The nanobody covers a mostly helical face of a transposon-transfer assisting protein from Bacillota. Methionines, leucines and aromatic rings make up the middle of this surface, and polar and charged side chains line its edges.

Target sequence: MRFTDDEWMLMMLYSPGTRTGLIAELQTMQKSLTGRDRNLRRWTASLLTKLAEMTDAEYGALDLYPDE

Starting nanobody: QVQLVESGGGLVQAGGSLRLSCAASGRISSVLAFGWFRQAPGKEREIVGAIRWEEDRTYYADSVRGRVTISRDYAQNTVYLQMNSLKPEDTAVYYCAAFLNPDDEDTGPGSLLLYWGQGTQVTVSS

Numbering runs sequentially along each chain and follows no antibody scheme. All structures and effects below are computed predictions of the interface, not measurements. Each step makes one or two replacements in the template, meaning the best design so far, and is compared with it.

## Step 1: L113I

Leu113 in the binder's CDR3 lies against target Met29, Ser32 and Leu33, and its backbone hydrogen-bonds to Asp37. With isoleucine, predicted binding is essentially unchanged. The new residue keeps the three packing partners and trades the hydrogen bond for contact with Leu40, apparently an even exchange. The template keeps leucine.

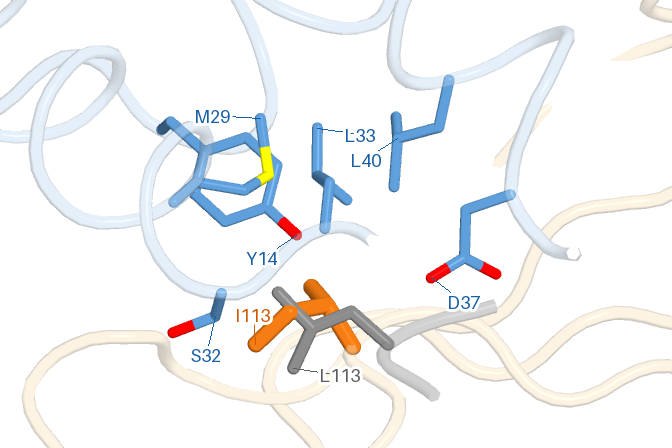
L113I near target Met29, Ser32, Leu33 and Leu40, with the old side chain gray, the new one orange and the target's residues blue. The close-ups each come from a single predicted structure, whose polar contacts are dashed; some don't hold up in repeat predictions, and the text doesn't count them.

## Step 2: L114W

Next along CDR3, Leu114 touches target Leu40 and makes its own backbone hydrogen bond to Asp37. Predicted affinity falls sharply with tryptophan, and the nanobody no longer docks in a reliable way. The indole may simply be too large for a space that suits leucine.

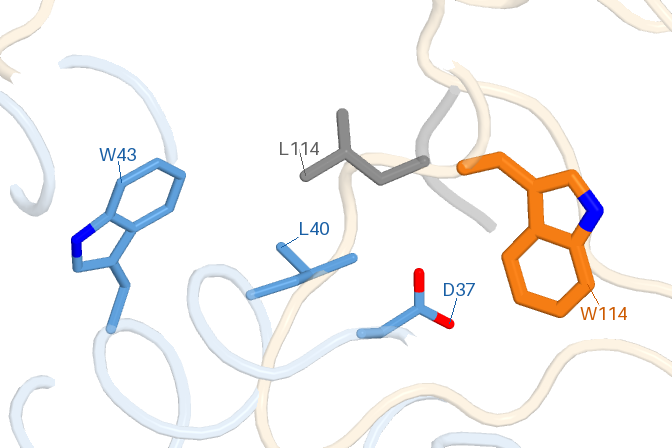
L114W laid onto the earlier design's pose, with target Asp37, Leu40 and Trp43.

## Step 3: D103Y + L112S

In CDR3, Asp103 sits near the similarly charged target Glu25, while Leu112 rests on Arg36. Together, the replacements are predicted to be harmless, with no clear gain. Tyr103 hydrogen-bonds to Glu25 and packs against it and Thr28, and Ser112 hydrogen-bonds to Asp37. Relief of the repulsion might be offset by losing leucine's packing, but the effects cannot be separated. Neither is kept.

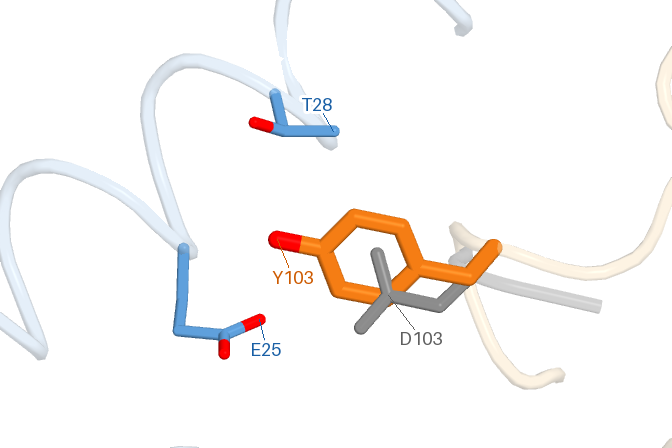
D103Y beside target Glu25 and Thr28.

## Step 4: R57P + L100H

Arg57 in CDR2 contacts target Tyr65 and forms a salt bridge with Glu68, whereas Leu100 in CDR3 only grazes Tyr14. Computed binding stays about level. Pro57 gives up the salt bridge but touches Met12, Tyr65 and Glu68, and the His100 backbone hydrogen-bonds to Tyr14. Either the salt bridge matters little or the new contacts compensate. The template stays as it is.

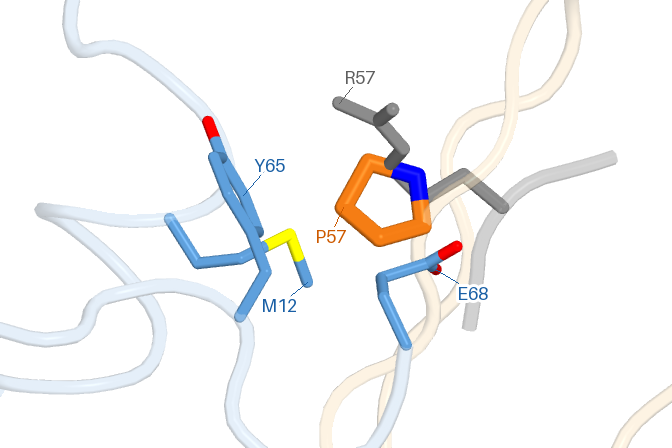
R57P with target Met12, Tyr65 and Glu68.

## Step 5: L100P

Here Leu100, with its light touch on target Tyr14, is replaced alone. Predicted affinity rises strongly, and this becomes the template.

Pro100 makes a backbone hydrogen bond to Tyr14 and packs on Leu40. The surrounding loop adjusts too: binder Phe99 reaches target Leu10, Pro102 reaches Glu25, and Gly110 pairs its backbone with that of Ser32, although a few other contacts lapse. Histidine also made the Tyr14 bond, so that alone is an unlikely explanation. Proline restricts backbone rotation and may hold CDR3 in a shape that fits.

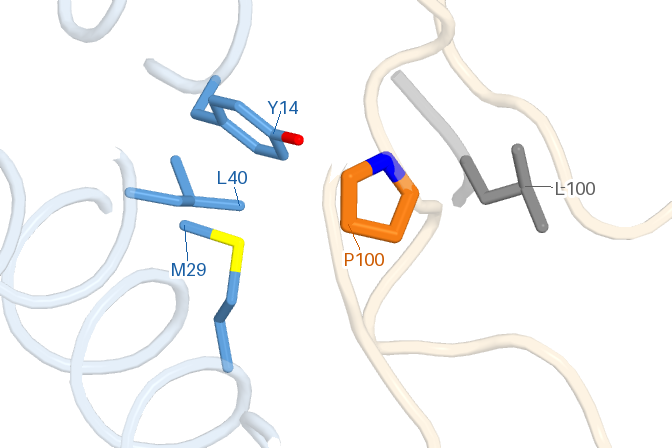
L100P among target Tyr14, Met29 and Leu40.

## Step 6: Y59W

Tyr59 in CDR2 packs against target Met12, Leu13 and Tyr65. Tryptophan leaves predicted affinity about where it was. It retains Met12 and exchanges the other two for Asp5, Trp8, Met9 and Pro66, while binder Arg57 picks up Met12 and Tyr65. There seems to be room for a larger ring but no reward for it, so tyrosine stays.

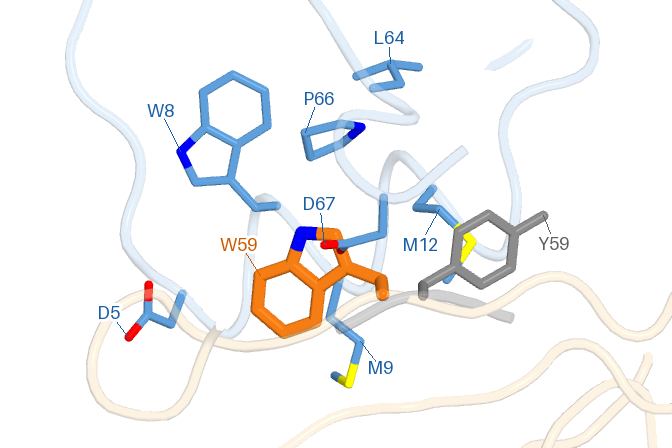
Y59W with target Asp5, Trp8, Met9, Met12 and Pro66.

## Step 7: Y59R

The same Tyr59, on target Met12, Leu13 and Tyr65, now becomes arginine. Computed binding goes down. Arg59 lies along Trp8, Met12 and Pro66 and hydrogen-bonds to the backbone of Asp63 and Leu64, but binder Ala50 loses Leu13, and Phe99 loses Leu10 and Tyr14. An aromatic ring probably suits this largely nonpolar patch better than a flexible, charged chain.

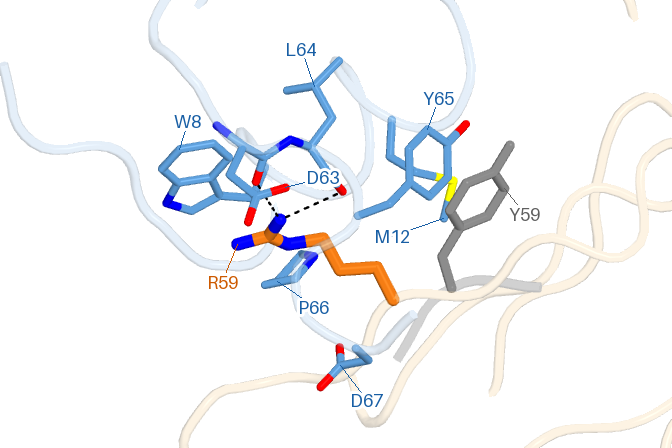
Y59R near target Trp8, Met12, Asp63, Leu64 and Pro66.

## Step 8: R52F

Arg52 in CDR2 both packs on target Leu13 and hydrogen-bonds to its backbone. With phenylalanine, predicted affinity is much lower. The ring touches Met12 and Leu13 but cannot donate that bond, and binder Ala33, Ala50 and Tyr59 all lose contact with Leu13. Arginine likely anchors the target residue around which these side chains gather.

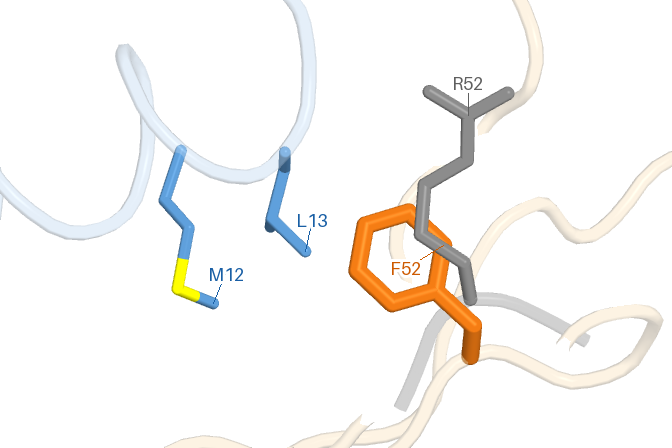
R52F against target Met12 and Leu13.

## Step 9: P102L

Pro102 in CDR3 nestles among target Tyr14, Glu25, Thr28 and Met29. Predicted binding is reduced by leucine. The new side chain keeps all of these except Thr28, while binder Phe99, Pro100 and Leu112 each lose a packing partner. Losses spread along the loop suggest that proline supports its shape as well as filling a space.

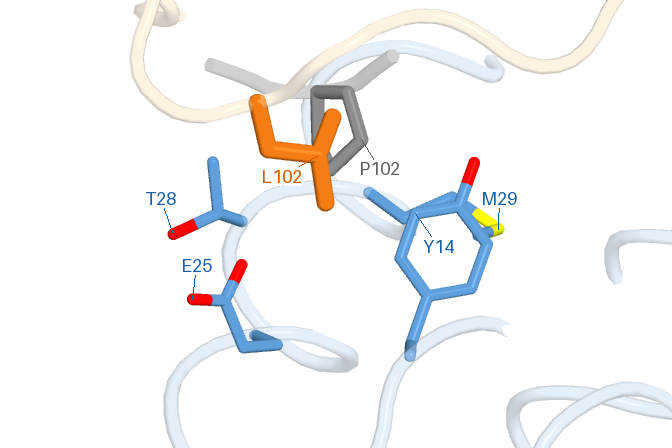
P102L with target Tyr14, Glu25, Thr28 and Met29.

## Step 10: F99G

Phe99 in CDR3 sits on target Leu10, Leu13 and Tyr14, in the middle of the hydrophobic face. Glycine is predicted to be very harmful, and no dependable binding arrangement emerges. Removing the ring presumably leaves a cavity and loosens the loop.

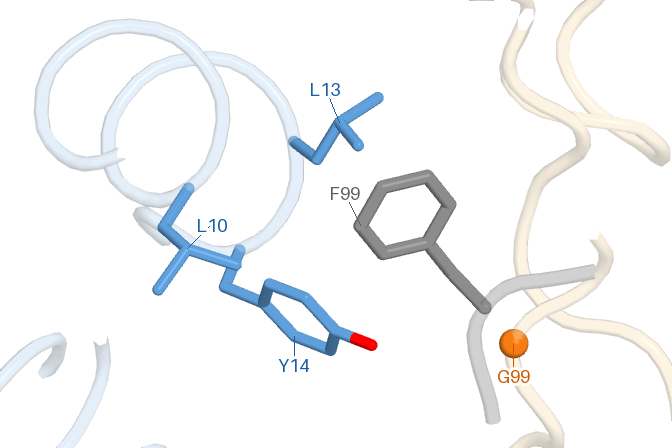
F99G laid onto the earlier design's pose, with target Leu10, Leu13 and Tyr14.

## Step 11: F99E

This time glutamate replaces the Phe99 ring that covers target Leu10, Leu13 and Tyr14. Computed binding goes down steeply, again without a trustworthy model of the complex. Burying a carboxylate among nonpolar groups is costly, and both results at this position point to a need for hydrophobic bulk.

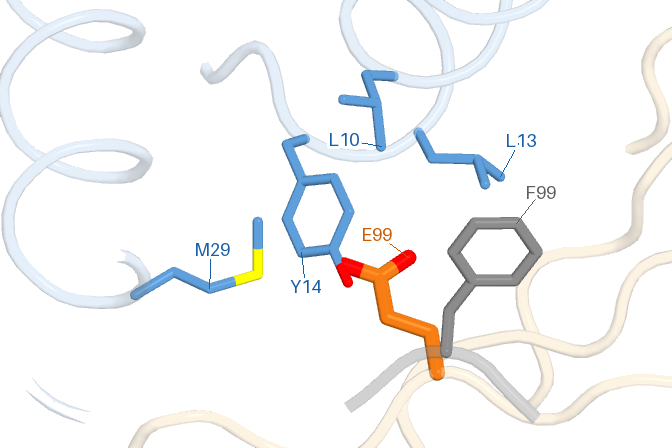
F99E laid onto the earlier design's pose, with target Leu10, Leu13, Tyr14 and Met29.

## Step 12: L112I

In the current template, Leu112 packs on target Met29, Ser32 and Leu33 and forms backbone-to-backbone hydrogen bonds with Ser32 and Thr34. Isoleucine improves predicted binding and is carried forward. It keeps both bonds and the packing on Ser32 and Leu33 but loses Met29, so added contact does not explain the gain. Its beta-branched side chain may favor the extended backbone that such pairing uses.

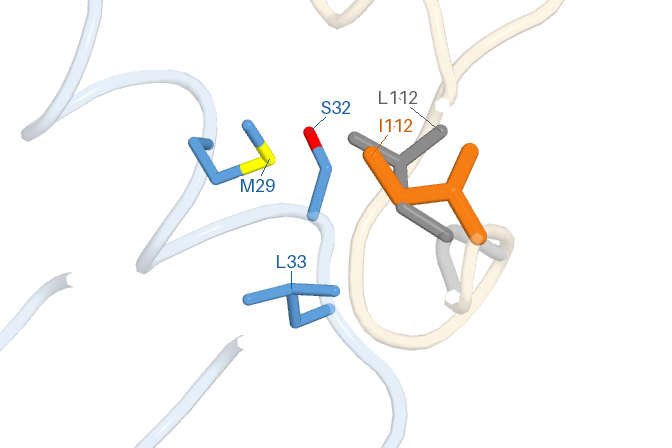
L112I beside target Met29, Ser32 and Leu33.

## Step 13: I51T + T107V

Ile51 in CDR2 has no consistent contact with the target, and Thr107 in CDR3 just brushes Ser32. Predicted affinity is higher for the pair, and both enter the template.

Thr51 only skims target Leu13, and Val107 still hardly meets Ser32. Elsewhere, binder Arg57 gains hydrogen bonds to the backbone of Met12 and Ser15, Phe37 gains Met9, and Tyr59 loses Leu13 and Tyr65. The benefit is probably indirect, through loop positioning, and cannot be assigned to either replacement.

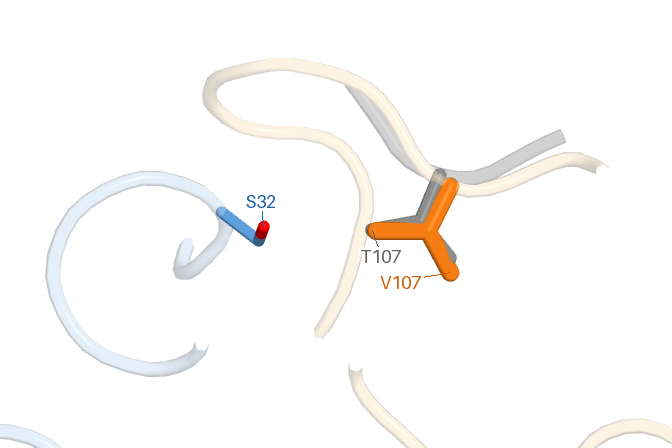
T107V near target Ser32.

## Step 14: G110P

Gly110 in CDR3 hydrogen-bonds to the backbone of target Lys31 and Ser32. Proline makes predicted affinity fall a long way. Both bonds vanish, leaving faint contact with Lys31, Ser32 and Thr34, and neighboring Ser111 loses its backbone bond to Ser32. Proline has no amide hydrogen and cannot adopt many of glycine's conformations, which likely breaks up the pairing.

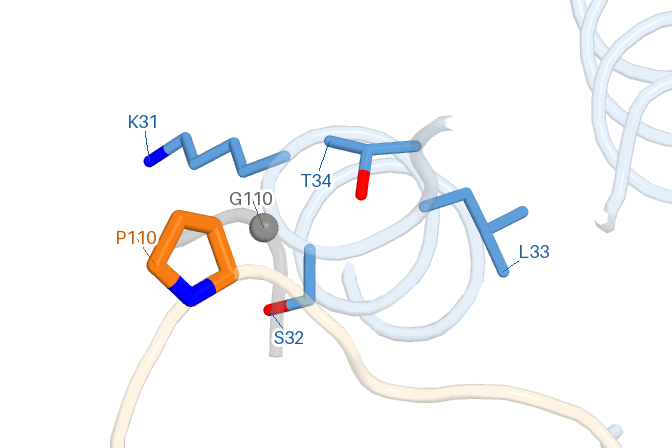
G110P with target Lys31, Ser32, Leu33 and Thr34.

## Step 15: V107Y

Val107 makes only glancing contact with target Ser32. With tyrosine there, predicted binding is greatly reduced. The ring finds no steady partner on the target, and binder Gly110 loses its backbone bond to Lys31. Threonine and valine are both small and beta-branched, so a bulky ring may distort this turn of CDR3.

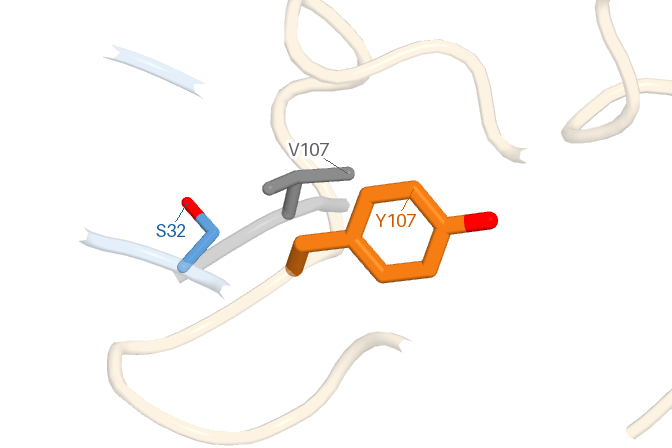
V107Y near target Ser32.

## Step 16: T51Y

Thr51 lies just within reach of target Leu13. Tyrosine is predicted to be strongly harmful. It makes the same marginal contact, while binder Arg57 loses its hydrogen bond to the Ser15 backbone. That hardly accounts for so large a drop, though the ring might disturb CDR2 from within.

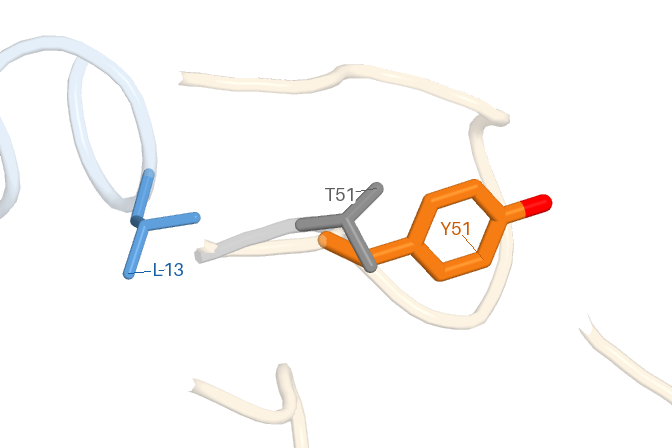
T51Y near target Leu13.

## Step 17: A33K

Ala33 in CDR1 presses its methyl group against target Leu13. Lysine sends computed binding far down, and the placement of the nanobody becomes uncertain. A long, charged side chain probably has neither room nor a suitable partner here.

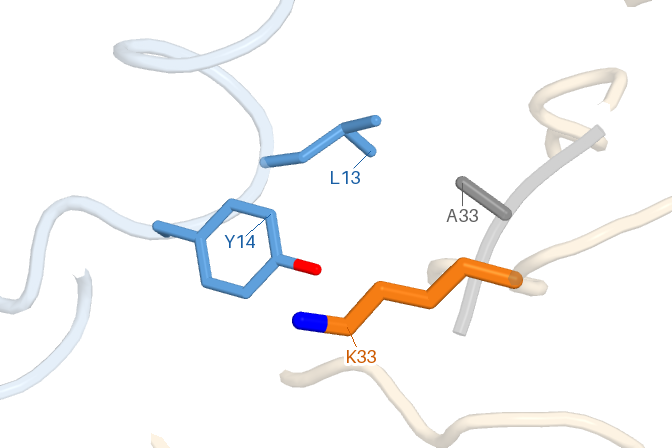
A33K laid onto the earlier design's pose, with target Leu13 and Tyr14.

## The resulting design

The best design is the template from step 13, carrying I51T + L100P + T107V + L112I. Its predicted affinity is much higher than that of the starting nanobody, and its interface is modelled with confidence.

Final nanobody: QVQLVESGGGLVQAGGSLRLSCAASGRISSVLAFGWFRQAPGKEREIVGATRWEEDRTYYADSVRGRVTISRDYAQNTVYLQMNSLKPEDTAVYYCAAFPNPDDEDVGPGSILLYWGQGTQVTVSS

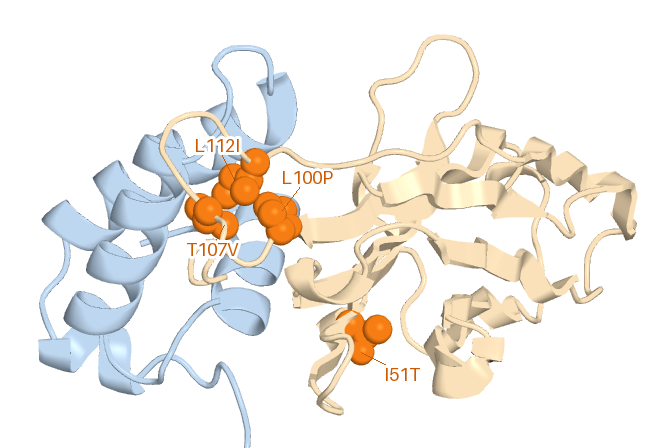
The whole final complex, with the target pale blue, the binder pale orange and the side chains that differ from the start as orange spheres.

## What this target wants

The predictions favor close, nonpolar cover over target Met9, Leu13, Tyr14, Leu40 and Trp43. Binder Phe99 touches all five in the final design, and this position appears to need a large hydrophobic side chain. Around it, the models favor a small residue at 33, leucine at 114, an aromatic ring at 59, and arginine at 52 to bond with the target's Leu13 backbone.

They also favor a CDR3 shaped for this surface. Prolines suit binder positions 100 and 102, while Gly110, Ser111 and Ile112 pair with the target's backbone at Lys31, Ser32 and Thr34. Compact side chains suit 51 and 107, even though they scarcely meet the target.

By the same predictions, avoid charge at binder positions 33, 59 and 99, glycine at 99, bulky rings at 51, 52, 107 and 114, and proline at 110. Extra contacts at the edge are worth little unless the hydrophobic center and the backbone hydrogen bonds stay intact.